Engineer: The target is an XcyI family restriction endonuclease from Cyanophyceae.

Target sequence: MLANHTSILFSSEPDISLLSNQGTTVGVIEVKGGADPAGALERYGAAKKSFESAFRKNSEVRTILVASCITSEVHTRIQNDSTISAYFNLTEILSENSRQYDSFIQEVFSLLQA

Starting binder: GDDDDEDDDDDDDDDDGDDDELEERENKLAKYIAKGIINLAVIKDIDPEAYKEAKDLRDEYYEAVKKNDLKKLAKVVKKLQEMVDEILAQ

Co-folded model of the target and the binder:
Amino acid sequence: MLANHTSILFSSEPDISLLSNQGTTVGVIEVKGGADPAGALERYGAAKKSFESAFRKNSEVRTILVASCITSEVHTRIQNDSTISAYFNLTEILSENSRQYDSFIQEVFSLLQA
Amino acid sequence: GDDDDEDDDDDDDDDDGDDDELEERENKLAKYIAKGIINLAVIKDIDPEAYKEAKDLRDEYYEAVKKNDLKKLAKVVKKLQEMVDEILAQ
Repeated sequence: MLANHTSILFSSEPDISLLSNQGTTVGVIEVKGGADPAGALERYGAAKKSFESAFRKNSEVRTILVASCITSEVHTRIQNDSTISAYFNLTEILSENSRQYDSFIQEVFSLLQA
Repeated sequence: GDDDDEDDDDDDDDDDGDDDELEERENKLAKYIAKGIINLAVIKDIDPEAYKEAKDLRDEYYEAVKKNDLKKLAKVVKKLQEMVDEILAQ
């Protein structure tokens, strides 16, 4: 495929930016580490605001939420939320043998190679 | 946290359930964990031999994650980033 001159930028907003070899933000990842289920909805809302900002800059951006605690309520909202392209459980993607790890890495690499 | 001189700490509110500080630590852990996952995957993809040779560093990463050791995790993830940067500079 193409030479990999892509960049992964870590900042406070968004947490992780995936930049193409042309310098375009093609993916953003919000990482929420809170383990308290009571805060899951608020963490989702904060991520959503960051994703909306990314969409304004690039309407084709892929928006990825990674969280330690995703409740069934948040999961349902994500399924109905067109501003979220994918979500992953942080613990699940730690295991290189998990389906979520495979999916997460495939998502990231497909964006970086575009 | 800028005034880290806790010399007048009544220790009433230092670590007695400050939810914001606990969540900040959990977020930092999560961000380093995610960065480490990505860095490891990048190294494995672009230089599988370097990935194999980095077994000690990979073991340190997973141990730091398991123990929620923020200092050790940050240090090892930074080393993983340096490996990525060196491979890409070739």

Where does the binder sit?

Analyst: Mainly its second helix lies across target strands, hydrophobic helices and a glycine-containing loop. All structures here are computed models, and every binding outcome is a prediction from them rather than a measurement.

Engineer: What about the binder swaps Glu26Arg and Gln81His? Glu26, in helix 2, touches target Gly33 and Gly34 and hydrogen-bonds to Ala35's backbone. Gln81, in helix 4, grazes target Phe10.

Analyst: This variant is predicted to bind better, and both swaps carry forward. Arg26 contacts target Gly33 and Ala35 without the hydrogen bond, while His81 rests against target Phe10. Ring packing may help, though neither swap is isolated.

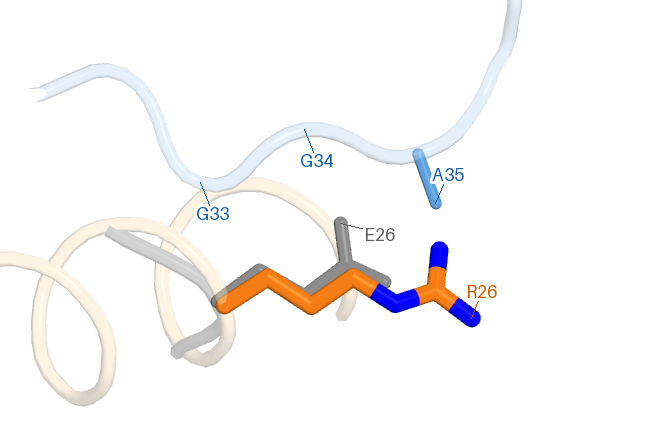
Glu26Arg, with the old side chain gray, the new one orange, and target Gly33, Gly34 and Ala35 blue. Throughout, dashed lines are the polar contacts of just the one model drawn; a bond that most other predictions lack is treated as absent in the text.

Engineer: And Asp2Gln, Asn27Gln, Tyr62Leu and Lys78Trp? Asn27 hydrogen-bonds to target Gly33 and Tyr62 to target Glu96; the others lack steady contacts.

Analyst: Together they are predicted to stabilize the complex, giving the best design so far. Gln27 bonds to the backbone of target Val31 and Gly33, Trp78 meets target Phe10, and binder Leu88 engages target His5 through Ser7. Gln2 and Leu62 have no lasting partners. Glutamine's reach and tryptophan's broad ring are plausible contributors.

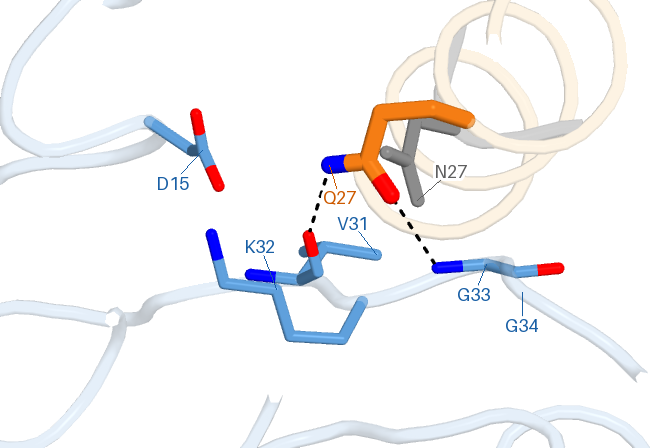
Asn27Gln beside target Val31, Lys32 and Gly33.

Engineer: What of Lys31Ile and Ala41Pro? Lys31 forms a salt bridge with target Asp15, and Ala41 sits against target Ile105 and Phe109.

Analyst: The pair is predicted to bind far worse and is dropped. Ile31 touches target Asp15 and Val31 without pairing charges, Pro41 keeps only target Ile105, and the binder shifts. Proline probably distorts helix 2, and the missing bridge may add to the cost.

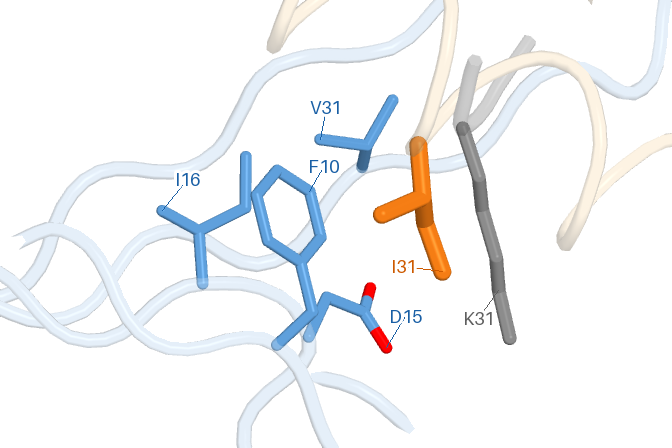
Lys31Ile near target Asp15 and Val31.

Engineer: How about Ile38Leu and Asp85Ala? Ile38 lies against target Ile16 and Phe104, while Asp85 brushes target Ile8.

Analyst: They are predicted to destabilize the complex, so neither stays. Leu38 adds target Phe10 and Val108, but binder Lys35 loses target Ile16, binder Asn39 loses Phe10, and Ala85 has no steady contact. Leucine's shape may disturb its neighbors' fit.

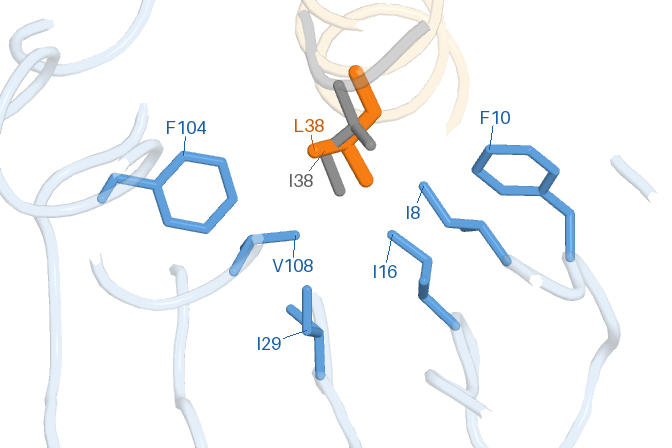
Ile38Leu among target Phe10, Ile16, Phe104 and Val108.

Engineer: Take Glu23Ala, Val42Ala, Asp85Asn and Leu88Pro. On the target, Glu23 touches Gly34, Val42 meets Leu2 and Phe109, and Asp85 grazes Ile8. Binder Leu88 covers target Leu2 and Thr6 through Ile8, with a backbone hydrogen bond to His5.

Analyst: Predicted to bind far worse, this variant is discarded. Ala23 and Pro88 disengage and Ala42 keeps only target Phe109, although Asn85 bonds to target Met1's backbone. Proline, which lacks an amide hydrogen, may disrupt the end of helix 4.

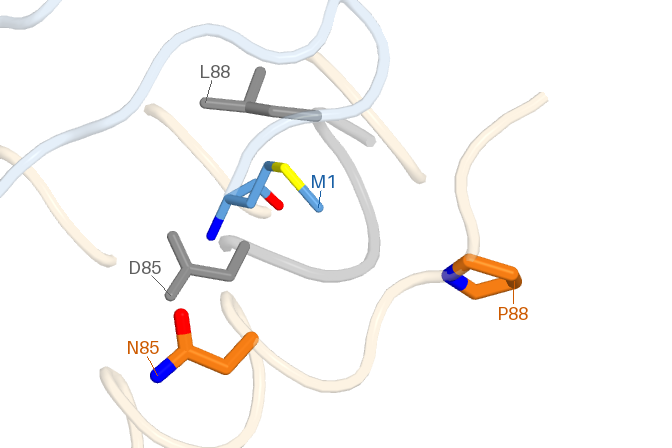
Leu88Pro and Asp85Asn with target Met1, the old binder overlaid on the new pose.

Engineer: What does Ile46Phe do alone? Ile46, in helix 2, contacts target Leu2.

Analyst: It is predicted to bind better and joins the best design so far. Phe46 meets target Phe109, and this aromatic pairing likely outweighs binder Val42 losing that ring and Leu88 losing its backbone bond.

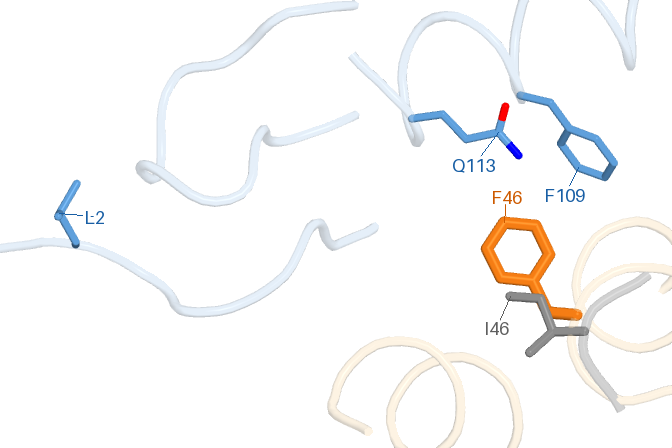
Ile46Phe with target Leu2, Phe109 and Gln113.

Engineer: And Asp7Ala with Lys35Arg? Asp7 has no steady partner; Lys35 lies along target Phe10 and Ile16.

Analyst: Predicted binding is about the same, so neither is adopted. Ala7 stays free. Arg35 keeps the packing and bonds to the backbone of target Ser11 and Asp15, but binder Lys31 loses its salt bridge, perhaps cancelling the gain.

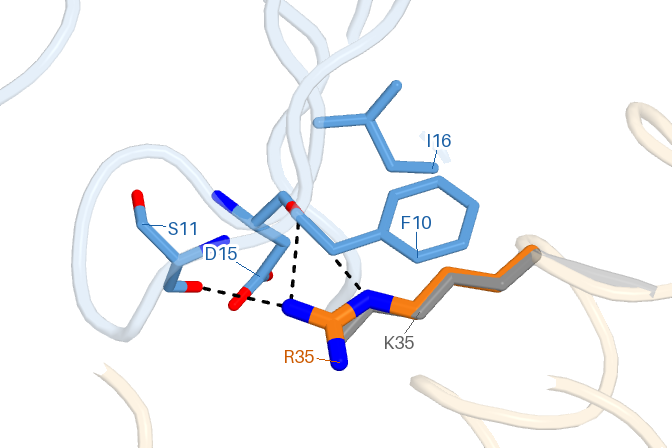
Lys35Arg with target Phe10, Ser11, Asp15 and Ile16.

Engineer: What about Leu88Gln? Leu88 now covers target Thr6, Ser7 and Ile8.

Analyst: That swap is predicted to destabilize the complex greatly, and leucine stays. Gln88 touches target Ser7 and bonds to Ile8's backbone, while binder His81 loses its own bond there and Trp78 leaves target Phe10. Leucine's nonpolar packing apparently seats helix 4 in a way a polar amide cannot.

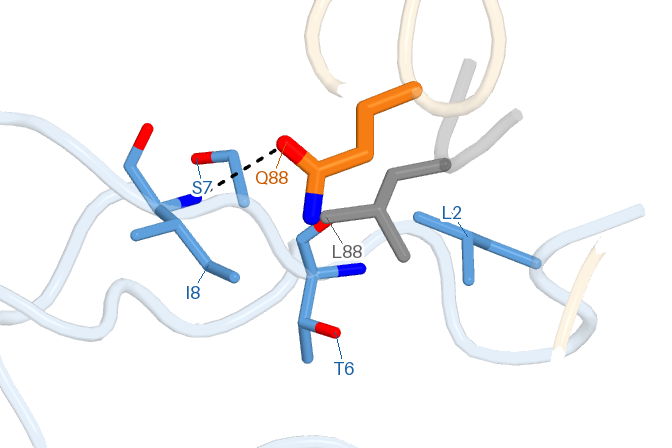
Leu88Gln beside target Thr6, Ser7 and Ile8.

Engineer: Consider Gln27Asn, Tyr61His, Val84Phe and Leu88Ile. Gln27 bonds to target Val31 and Gly33, Tyr61 skims target Leu94, Val84 skims target Ile8, and Leu88 sits as before.

Analyst: The combination is predicted to bind far worse and is set aside. Asn27 bonds only to target Gly33, His61 still skims, Phe84 meets target Leu2, and Ile88 moves to target Met1. Shorter reach at 27 and altered branching at 88 could both matter.

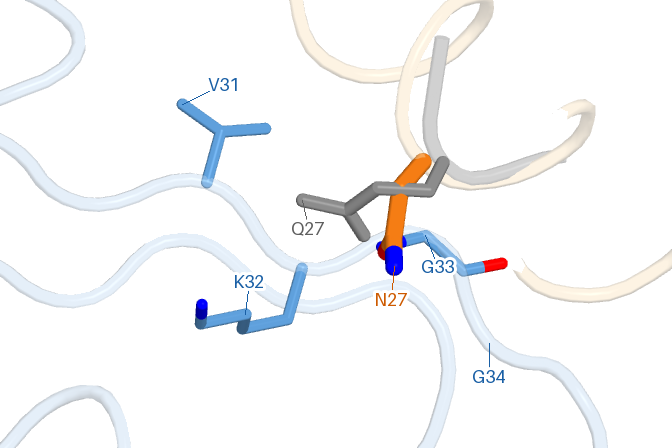
Gln27Asn near target Val31, Lys32 and Gly33.

Engineer: And Gln27Tyr with Asp45Met? Besides its backbone bonds, Gln27 touches target Lys32; Asp45 rests on target Phe109.

Analyst: These are predicted to destabilize the complex severely and are not kept. Met45 retains its partner, but Tyr27 merely grazes target Gly33. A bulky ring probably cannot reproduce the amide's hydrogen bonds, though methionine may share the blame.

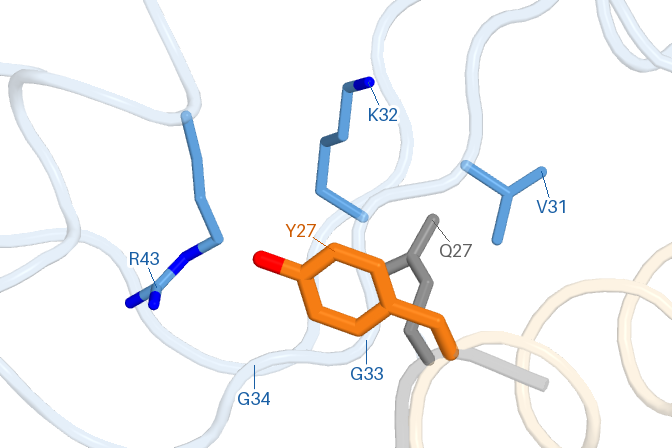
Gln27Tyr with target Val31 through Gly34 and Arg43.

Engineer: How do Asp5Lys and Lys35Arg fare? Asp5 has no regular contact, and Lys35 touches target Phe10 and Ile16.

Analyst: The variant is predicted to bind about equally well, so the best design so far stands. Lys5 remains unengaged. Arg35 again bonds to target Ser11 and Asp15, seemingly offset by the loss of binder Lys31's bridge.

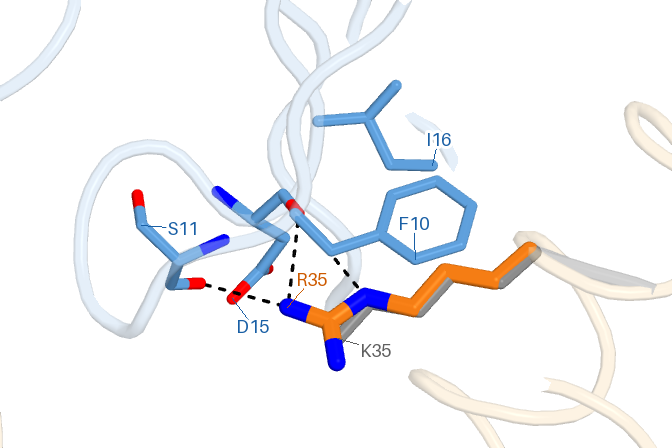
Lys35Arg beside target Phe10, Ser11, Asp15 and Ile16.

Engineer: And Lys35Arg by itself, starting from those same lysine contacts?

Analyst: Predicted stability is essentially unchanged, and lysine stays. The same backbone bonds appear and the bridge to target Asp15 disappears, tying that exchange to arginine. The neighboring positive side chains may compete around the aspartate.

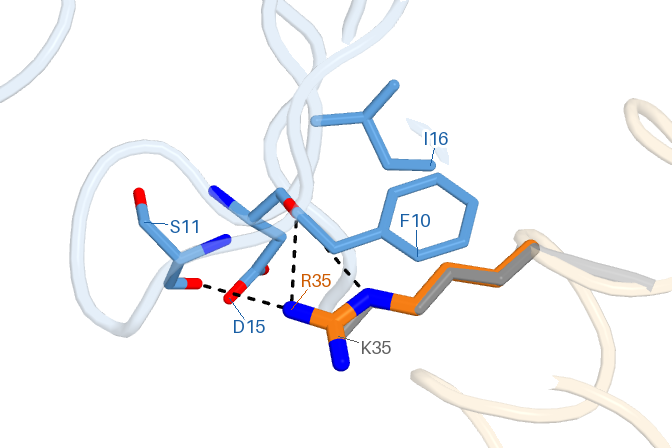
Lys35Arg near target Phe10, Ser11, Asp15 and Ile16.

Engineer: What about Arg26Phe, Asp45Glu, Val65Phe and His81Phe? Arg26 touches target Ala35, Asp45 meets target Phe109, and Val65 brushes target Leu94. His81 contacts target Ile8 and Phe10, bonding to Ile8's backbone.

Analyst: This set is predicted to bind far worse and is dropped. Phe26 only grazes target Gly33, Glu45 keeps its partner, Phe65 meets target Thr91 and Leu94, and Phe81 retains just target Phe10. Binder Gln27 loses its bond to target Val31, and Trp78 loses its packing. The new rings may unsettle the fit, but no single cause is clear.

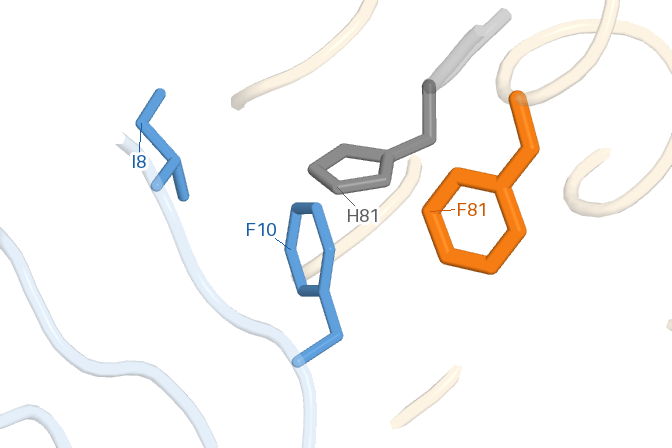
His81Phe with target Ile8 and Phe10.

Engineer: Suppose Asp3Glu, Lys35Arg, Asp45Lys and His81Phe come together. Asp3 lacks steady contacts; the others touch target Ile8, Phe10, Ile16 and Phe109 as described.

Analyst: They are predicted to leave binding about level, and none carries forward. Glu3 stays free, Arg35 makes its usual exchange, Lys45 touches target Phe109, and Phe81 contacts both target Ile8 and Phe10. This suggests that charge at 45 matters little and that phenylalanine at 81 is tolerable in this company.

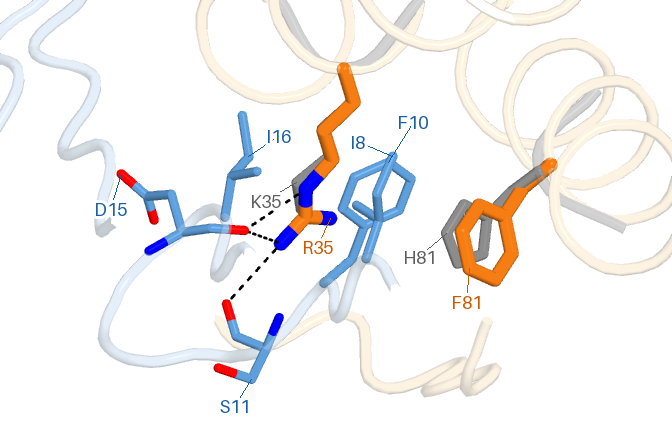
Lys35Arg and His81Phe with target Ile8, Phe10, Ser11, Asp15 and Ile16.

Engineer: What does Glu23Leu do? Glu23 now lies along target Gly34, Ala35 and Asp36, bonding to the loop's backbone close to Asp36's negative charge.

Analyst: It is predicted to bind much the same, so glutamate remains. Leu23 lets go of the loop. Relief from charge repulsion may balance the lost hydrogen bonds.

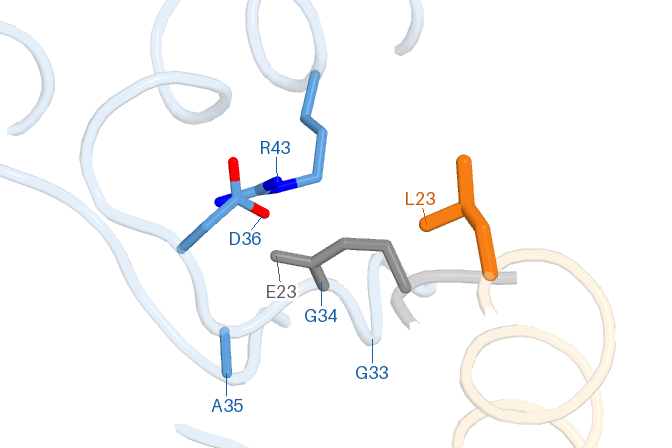
Glu23Leu beside target Gly34, Ala35 and Asp36.

Engineer: And Ile37Ala with Phe46Met? Ile37 nestles among target Ile93, Leu94, Tyr101 and Phe104, and Phe46 meets target Phe109.

Analyst: The pair is predicted to destabilize the complex greatly and is rejected. Ala37 only brushes target Ile105, Met46 turns to target Leu2, and the binder shifts. Alanine likely leaves the hydrophobic pocket unfilled, with the lost aromatic pairing possibly compounding that.

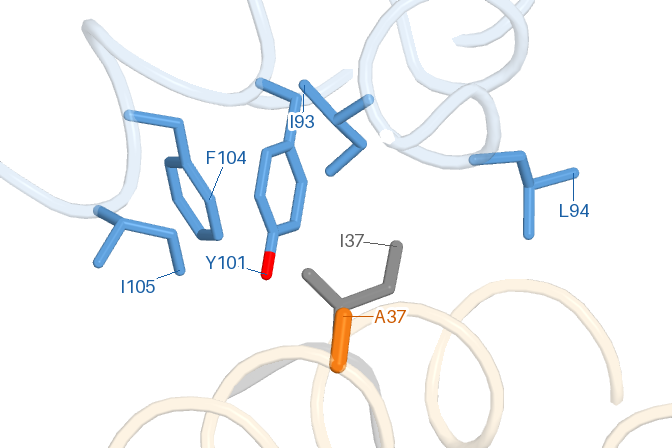
Ile37Ala among target Ile93, Leu94, Tyr101, Phe104 and Ile105.

Engineer: Which design is best overall?

Analyst: The one carrying Asp2Gln, Glu26Arg, Asn27Gln, Ile46Phe, Tyr62Leu, Lys78Trp and Gln81His. It is predicted to bind far better than the start, with a confidently modeled interface.

Final binder: GQDDDEDDDDDDDDDDGDDDELEERRQKLAKYIAKGIINLAVIKDFDPEAYKEAKDLRDEYLEAVKKNDLKKLAKVVWKLHEMVDEILAQ

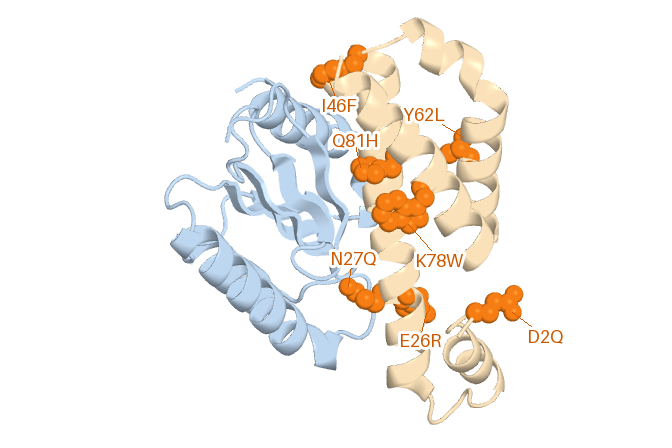
The final complex, with the target pale blue, the binder pale orange, and side chains that differ from the start as orange spheres.

Engineer: So what does this target want from a binder?

Analyst: The predictions favor hydrophobic packing from helices 2 and 4. Single swaps support phenylalanine at 46 against target Phe109, and leucine at 88 along target Thr6 through Ile8. Grouped swaps suggest isoleucines at 37 and 38 around target Phe104, glutamine at 27 to reach the target backbone, lysine at 31 beside target Asp15, and aromatic rings at 78 and 81 against target Phe10.

They disfavor glutamine at 88 and, less certainly, prolines in the contacting helices, a small residue at 37, or a shorter or bulkier one at 27. New contacts seem to offer little when they displace existing ones.